Designing a minibinder against a DUF6699 protein

The target is a DUF6699 domain-containing protein from the fungal family Psathyrellaceae, and the sequence used here may be just one domain of it. Its site combines strands, loops and a helix, with both charged and hydrophobic side chains.

Target: MMQTHLHGFLHYSQIPQPEDPTIFCPLIWDLREAPASSARLAARPESPLTTRELNSPATQPSVTSLAITCDLLLASWTIEARNSLFVTISDVLRAVYVALHVPIKTSEWDTLSRKQQDRIHEAFQRRCRLAIDPAQCEAAGVMRIDYLGHHTLFGGLSPSLETDNTCILSLRRLPRSP

Starting binder, 64 residues: MSIEEILEEMEKMDDDDLIDLFQDLRAELQSGKASSRRRRQLRRIIKLLKRHDFDSVIDRIFRR

Predicted complex (target, then binder):
């Protein structure tokens, strides 16, 4: 029997983390931020993942290619982590980050409803207001990350039951302002 | 939670709540523990949620 097990830091569980009952994955990461500087463990939130942690294999047995799907994204927005030696936690997080920081094409945008376009534009405006250079952010345009609205927190990965070397990304919403 | 309860709660939900529900229903489907009937009902709800016009999901389920 051949089963791929995700590294424990990446694994989605319906059982919440002991440190916080609202967290269902040991990894805390807002996909809007670069993972090397911002991804942390719920058990050690004060510092990012170490280089040794980031270089750990993402799966056991290790693989050289891992597909990542997400039901909250357009099907054409494929995500794949590759490494000729073995896919690491860093490779997974980077693949997700890079895939989401791509402009939305006009042809893709035009297929969306007005309500979807408004939600994405609002997320885009929020992102640009917080940017170091809001004008440059605005000029770069709407990105795939904006499609996710408020659901930009990493929620963990689950192995696909249907496709080998494939996992499913779950996302969590940002906390609501009081 | 029964299917009927899920549908009733969906009327009270904003889009962010519906996205959370969608992911919870997908997780239940992936667990393999649901009956064949429940799996079919969940797939129908999930398919409507994936169309990403959450305002109309309740209307489609109840008015059809």
């Amino acid at each position: 029997m051949m089963q791929t097990h995700l590294h424990g830091f990446l694994h989605y569980s319906q059982i919440p983390q002991p440190e916080d009952p609202t967290i269902f994955c040991p990894l805390i990461w807002d996909l809007r931020e670069a993972p090397a500087s911002s991804a942390r463990l719920a058990a050690r939130p004060e510092s990012p993942l170490t280089t040794r942690e980031l270089n750990s294999p993402a799966t056991q047995p290790s693989v050289t290619s891992l597909a990542i799907t997400c039901d909250l994204l357009l099907a054409s927005w494929t995500i794949e982590a590759r490494n000729s030696l073995f896919v690491t936690i860093s490779d997974v997080l980077r693949a997700v980050y890079v895939a989401l920081h791509v402009p939305i094409k006009t042809s893709e945008w035009d297929t969306l409803s007005r309500k979807q376009q408004d939600r994405i534009h609002e997320a885009f405006q929020r992102r640009c207001r917080l940017a170091i250079d809001p004008a440059q952010c605005e000029a770069a345009g709407v990105m795939r990350i904006d499609y996710l609205g408020h659901h930009t927190l990493f929620g963990g990965l689950s192995p696909s039951l249907e496709t080998d070397n494939t996992c499913i990304l779950s996302l969590r919403r940002l906390p609501r302002s009081p | 939670m029964s299917i009927e309860e899920i549908l009733e709660e969906m009327e009270k939900m904003d889009d962010d709540d519906l996205i959370d529900l969608f992911q919870d229903l997908r997780a239940e489907l992936q667990s393999g523990k649901a009956s064949s009937r429940r799996r079919r009902q969940l797939r129908r709800i999930i398919k409507l949620l994936k169309r990403h016009d959450f305002d109309s999901v309740i209307d489609r389920i109840f008015r059809r």

All structures and binding effects here are computed estimates, which only experiments could confirm. Each design is compared with the template, meaning the best design so far. Initially that is the starting binder, which the prediction cannot place reliably on the target.

The first design combines Asp20→Thr and Arg26→Tyr in binder helix 2, and is expected to hurt. The binder's position is uncertain both before and after, so contacts offer no explanation.

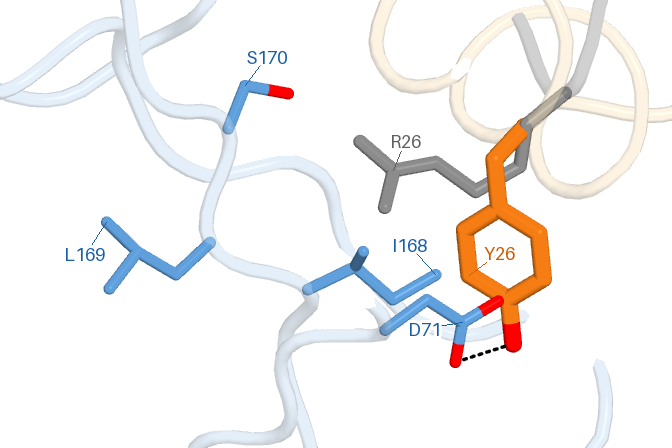
Arg26→Tyr near target Asp71, Ile168 and Ser170, with the old side chain gray, the new one orange and target residues blue. These views use one predicted model apiece and draw its polar contacts as dashes; only those that persist from model to model count as bonds in the text.

Gln23→Phe, also in helix 2, is expected to make little difference. The ring lies against target Leu72, Ser170 and Leu171, a plausible setting for a hydrophobic group, but this packing brings no clear gain.

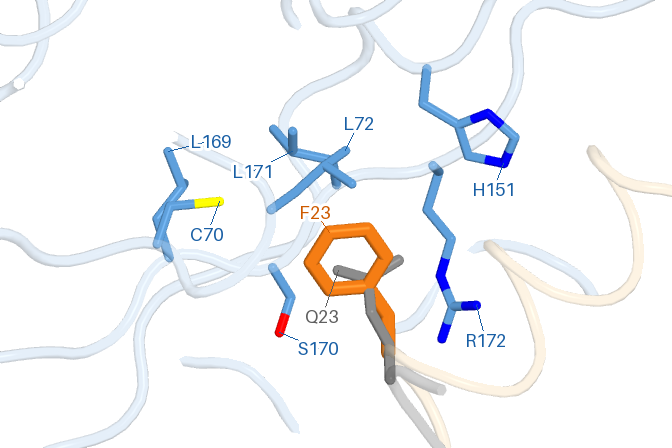
Gln23→Phe with target Leu72, Ser170 and Leu171.

In helix 3, Arg51→Leu should be about neutral. The leucine makes no lasting contact with the target.

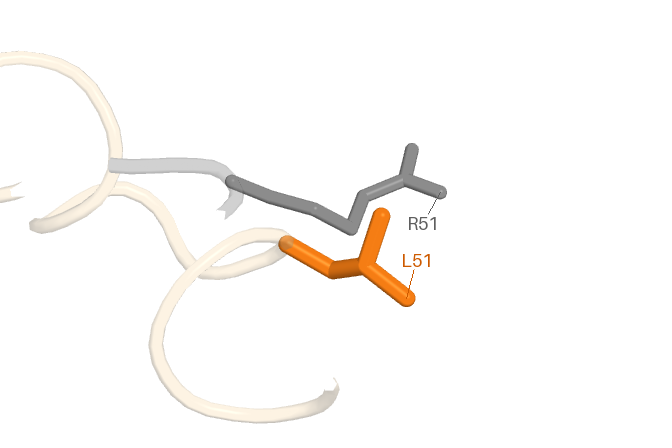
Arg51→Leu, with the old binder overlaid on the new pose and no target residue near enough to draw.

His52→Gln, in a binder loop, also leaves the prediction about level. The glutamine rests against target Gln116 and hydrogen bonds to it and Tyr147, with no evident benefit. The starting binder is still the template.

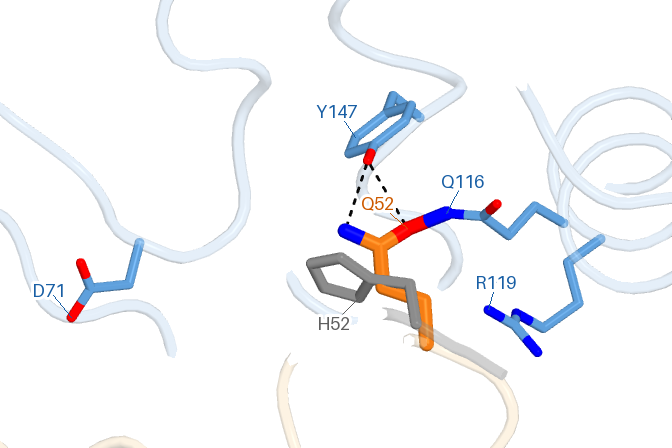
His52→Gln with target Gln116 and Tyr147.

Ala27→His, in helix 2, is expected to help a great deal. The histidine packs against target Tyr12, hydrogen bonds to Ser170 and has a backbone hydrogen bond with Gln14. Unlike alanine's methyl, an imidazole offers both a flat face and polar nitrogens, which probably suits this pairing of an aromatic ring and a hydroxyl. This design becomes the template.

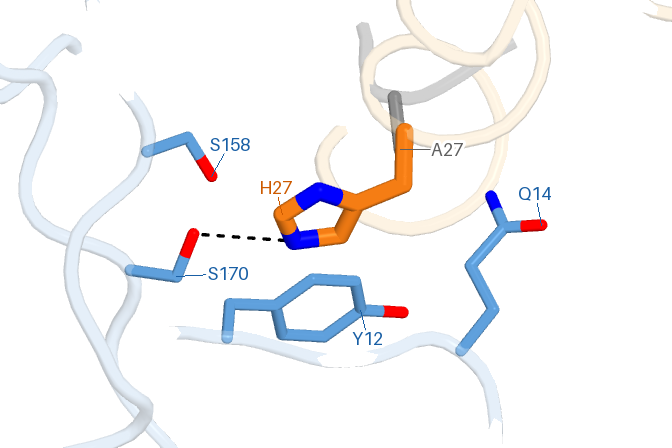
Ala27→His with target Tyr12, Gln14 and Ser170.

Asp16→Ser, near the start of helix 2, is expected to hurt badly. The aspartate forms a salt bridge with target Arg119, hydrogen bonds to His150 and nestles against His150, His151 and Arg173. With serine, the binder no longer has a well-defined placement. A short, neutral side chain apparently cannot replace a carboxylate anchored in this basic pocket.

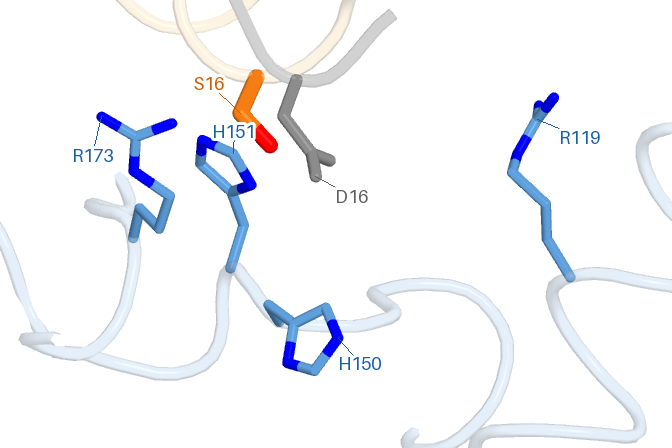
Asp16→Ser with target Arg119, His150, His151 and Arg173.

Together, Asp17→Glu and Arg26→Met in helix 2 are expected to hurt. Asp17's salt bridge with target Arg173 gives way to glancing contact with Arg173 and Arg176. Arg26 pairs with target Asp71 and hydrogen bonds to Ser170, whereas methionine only grazes Asp71. Binder Gln23 also loses its packing on Ser170, and His27 its bond to Gln14. The lost charge pairs are a likely cause, though neither change can be blamed individually.

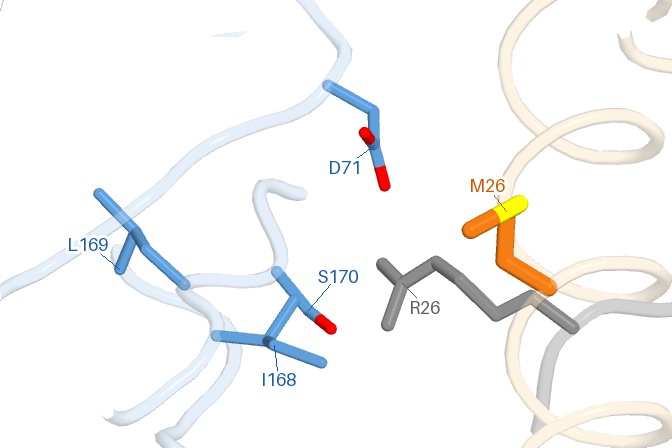
Arg26→Met with target Asp71, Ile168 and Ser170.

Little effect is expected from Asp55→His in helix 4. A salt bridge with target Lys115 dwindles to a faint contact, which suggests that this pairing is dispensable.

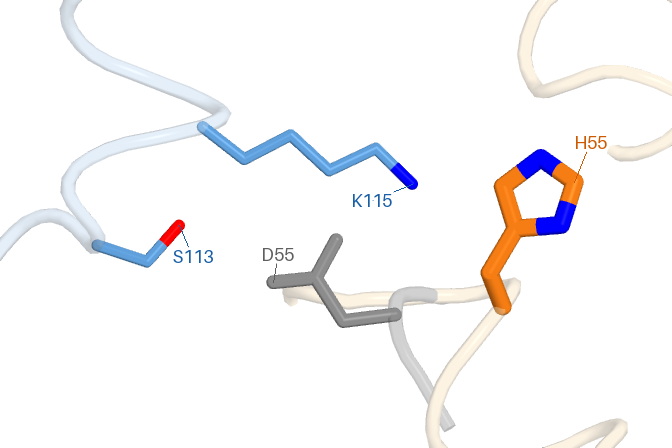
Asp55→His with target Ser113 and Lys115.

Asp15→Glu in helix 2, combined with Lys33→Arg in a loop, is expected to hurt. The longer acid trades a salt bridge with target Lys115 for pairing and packing with Arg119. Arg33 hydrogen bonds to target Gln14, where lysine had no regular partner. The Gln23 contact with Ser170 and the His27 bond to Gln14 again disappear. Even swaps that keep the charge can rearrange an interface, though which one matters here is unresolved.

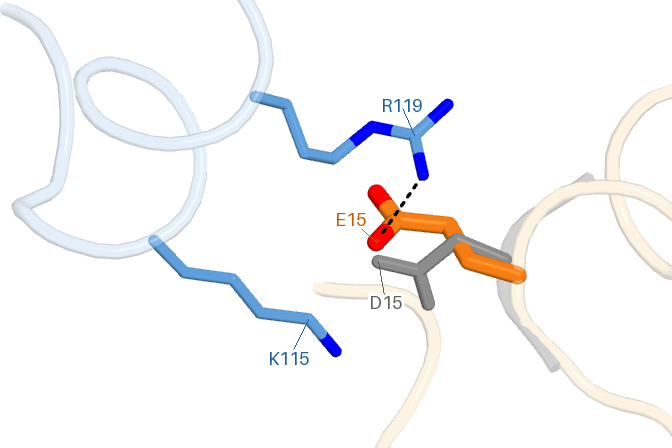
Asp15→Glu with target Lys115 and Arg119.

Pairing Ile19→Met with Arg26→Tyr, both in helix 2, is expected to hurt. Methionine sits against target Leu72 and His151, as isoleucine does. Tyrosine packs on Asp71 and Ile168 but gives up arginine's salt bridge to Asp71 and hydrogen bond to Ser170. Binder Asp15 gains packing on Arg119, while the same Gln23 and His27 contacts drop out. Every design that replaces Arg26 fares worse, hinting that its charge matters, but each carries another change too.

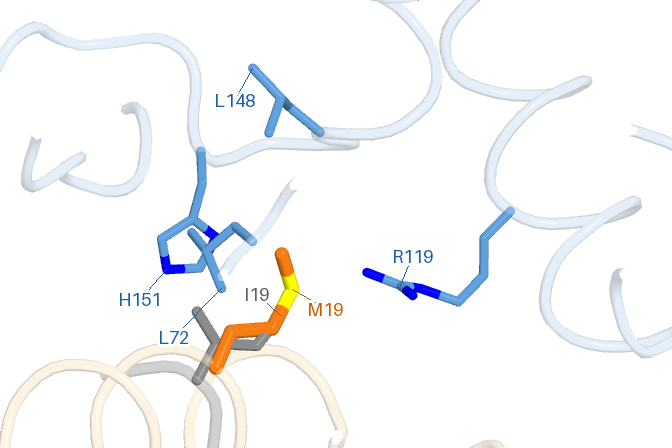
Ile19→Met with target Leu72 and His151.

Ile19→Ala on its own is expected to help. Alanine still touches target Leu72 and His151, and farther along the helix, binder Arg26 and Gln30 now pack on Ile168, with Gln30 also hydrogen bonding to the Leu161 backbone. The smaller side chain may let the helix settle more snugly. His27 loses its bond to Gln14 here too, so that bond seems inessential. This is the new template.

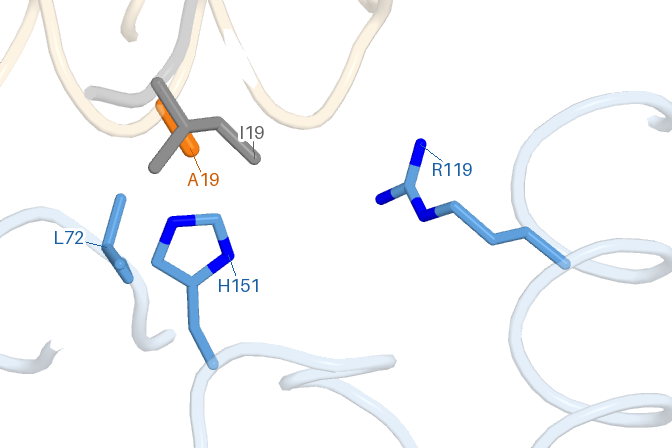
Ile19→Ala with target Leu72, Arg119 and His151.

Lys50→Arg, in helix 3, should change little. Lysine only skims target Cys70, Asp71 and Leu73, while arginine reaches the Asp71 backbone with a hydrogen bond that brings no clear advantage.

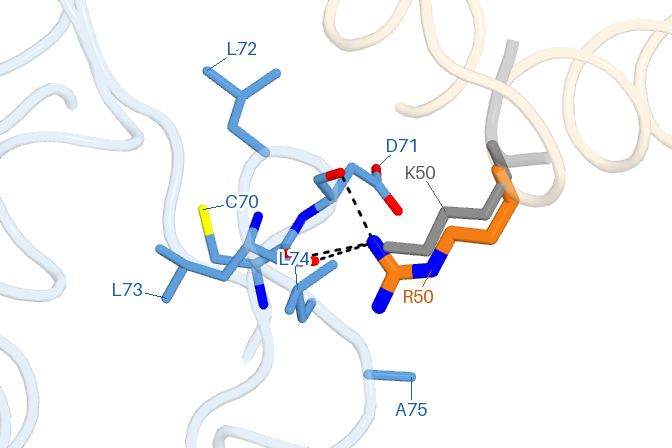
Lys50→Arg with target Cys70, Asp71 and Leu73.

Phe22→Val and Gln30→Asn, made together in helix 2, are expected to help. Valine keeps the packing on target Asp71 with less bulk. Asparagine retains glutamine's contacts with Ile168 and the Leu161 backbone, and adds a hydrogen bond to the Pro159 backbone. Binder Lys50 now packs on Asp71 as well. Shorter side chains may allow a closer fit, although the credit cannot be divided. Both changes join the template.

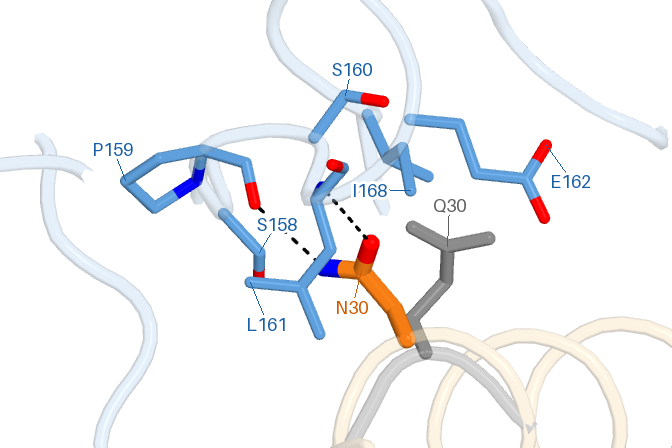
Gln30→Asn with target Pro159, Leu161 and Ile168.

For Leu49→Val with Lys50→Arg in helix 3, the expected effect is negligible. Neither residue at binder position 49 engages the target consistently. Arginine keeps the packing and salt bridge that Lys50 now makes with target Asp71, and adds hydrogen bonds to the backbone of Asp71 and Leu73. Once more, the extra bonding brings no evident gain.

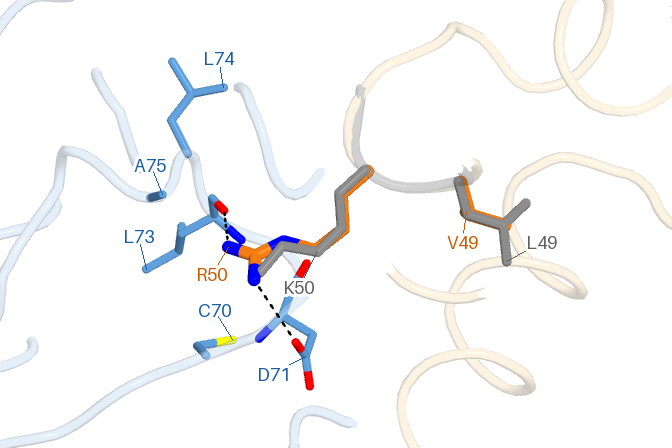
Lys50→Arg and Leu49→Val with target Asp71 and Leu73.

Ile3→Glu, in helix 1, is expected to be neutral. Neither side chain holds a contact with the target, and the template stays as it is.

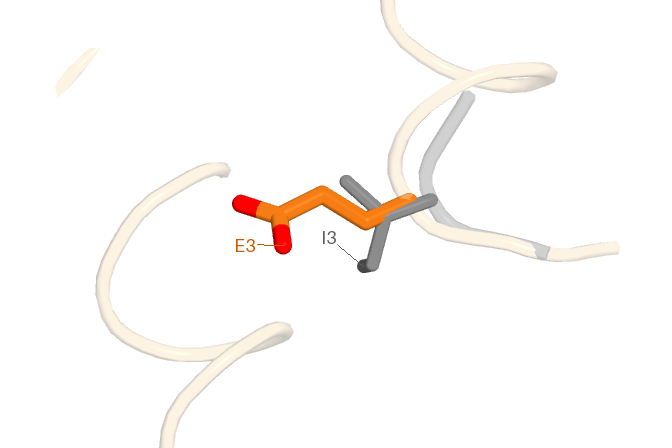
Ile3→Glu, with no target residue close enough to show.

The best design overall carries Ile19→Ala, Phe22→Val, Ala27→His and Gln30→Asn. It is predicted to bind far better than the start, with a confidently modelled interface.

Final binder: MSIEEILEEMEKMDDDDLADLVQDLRHELNSGKASSRRRRQLRRIIKLLKRHDFDSVIDRIFRR

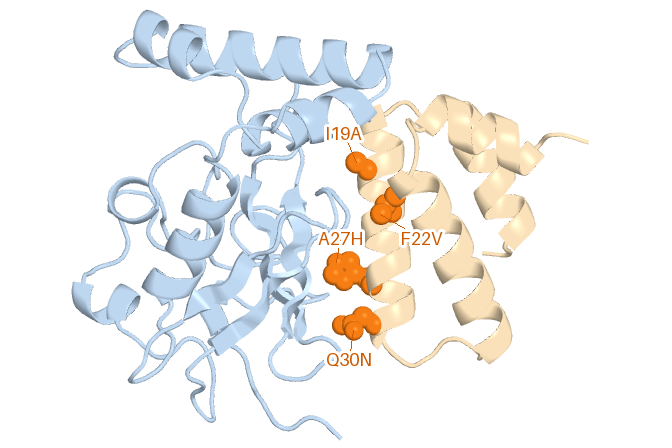
The final complex, with the target pale blue, the binder pale orange and side chains that differ from the start as orange spheres.

The predictions favor a binder whose helix 2 carries most of the interface and begins with an acidic cluster. Asp15 pairs with target Lys115 and Arg119, Asp16 with Arg119 and Arg176, and Asp17 and Asp20 with Arg173. Asp16 has the strongest evidence behind it. Mid-helix, the models prefer a small alanine at 19 against target Leu72 and His151, with valine at 22 beside Asp71 and Gln23 reaching the Leu171 backbone.

Farther along, they favor Arg26 opposite target Asp71, a polar ring at 27 to meet Tyr12 and Ser170, and a short amide at 30 for the Pro159 and Leu161 backbone, though Asn30 and Val22 are supported only as a pair. Helix 3 adds salt bridges from Arg43 to target Glu162 and from position 50, where lysine and arginine do about equally well, to Asp71.

The main thing to avoid is losing the charge at binder position 16. More tentatively, the predictions argue against bulk at 19, an uncharged residue at 26, and lengthening Asp15 or Asp17 to glutamate. The changes tried outside helix 2 offer no predicted gain, even when they add hydrogen bonds.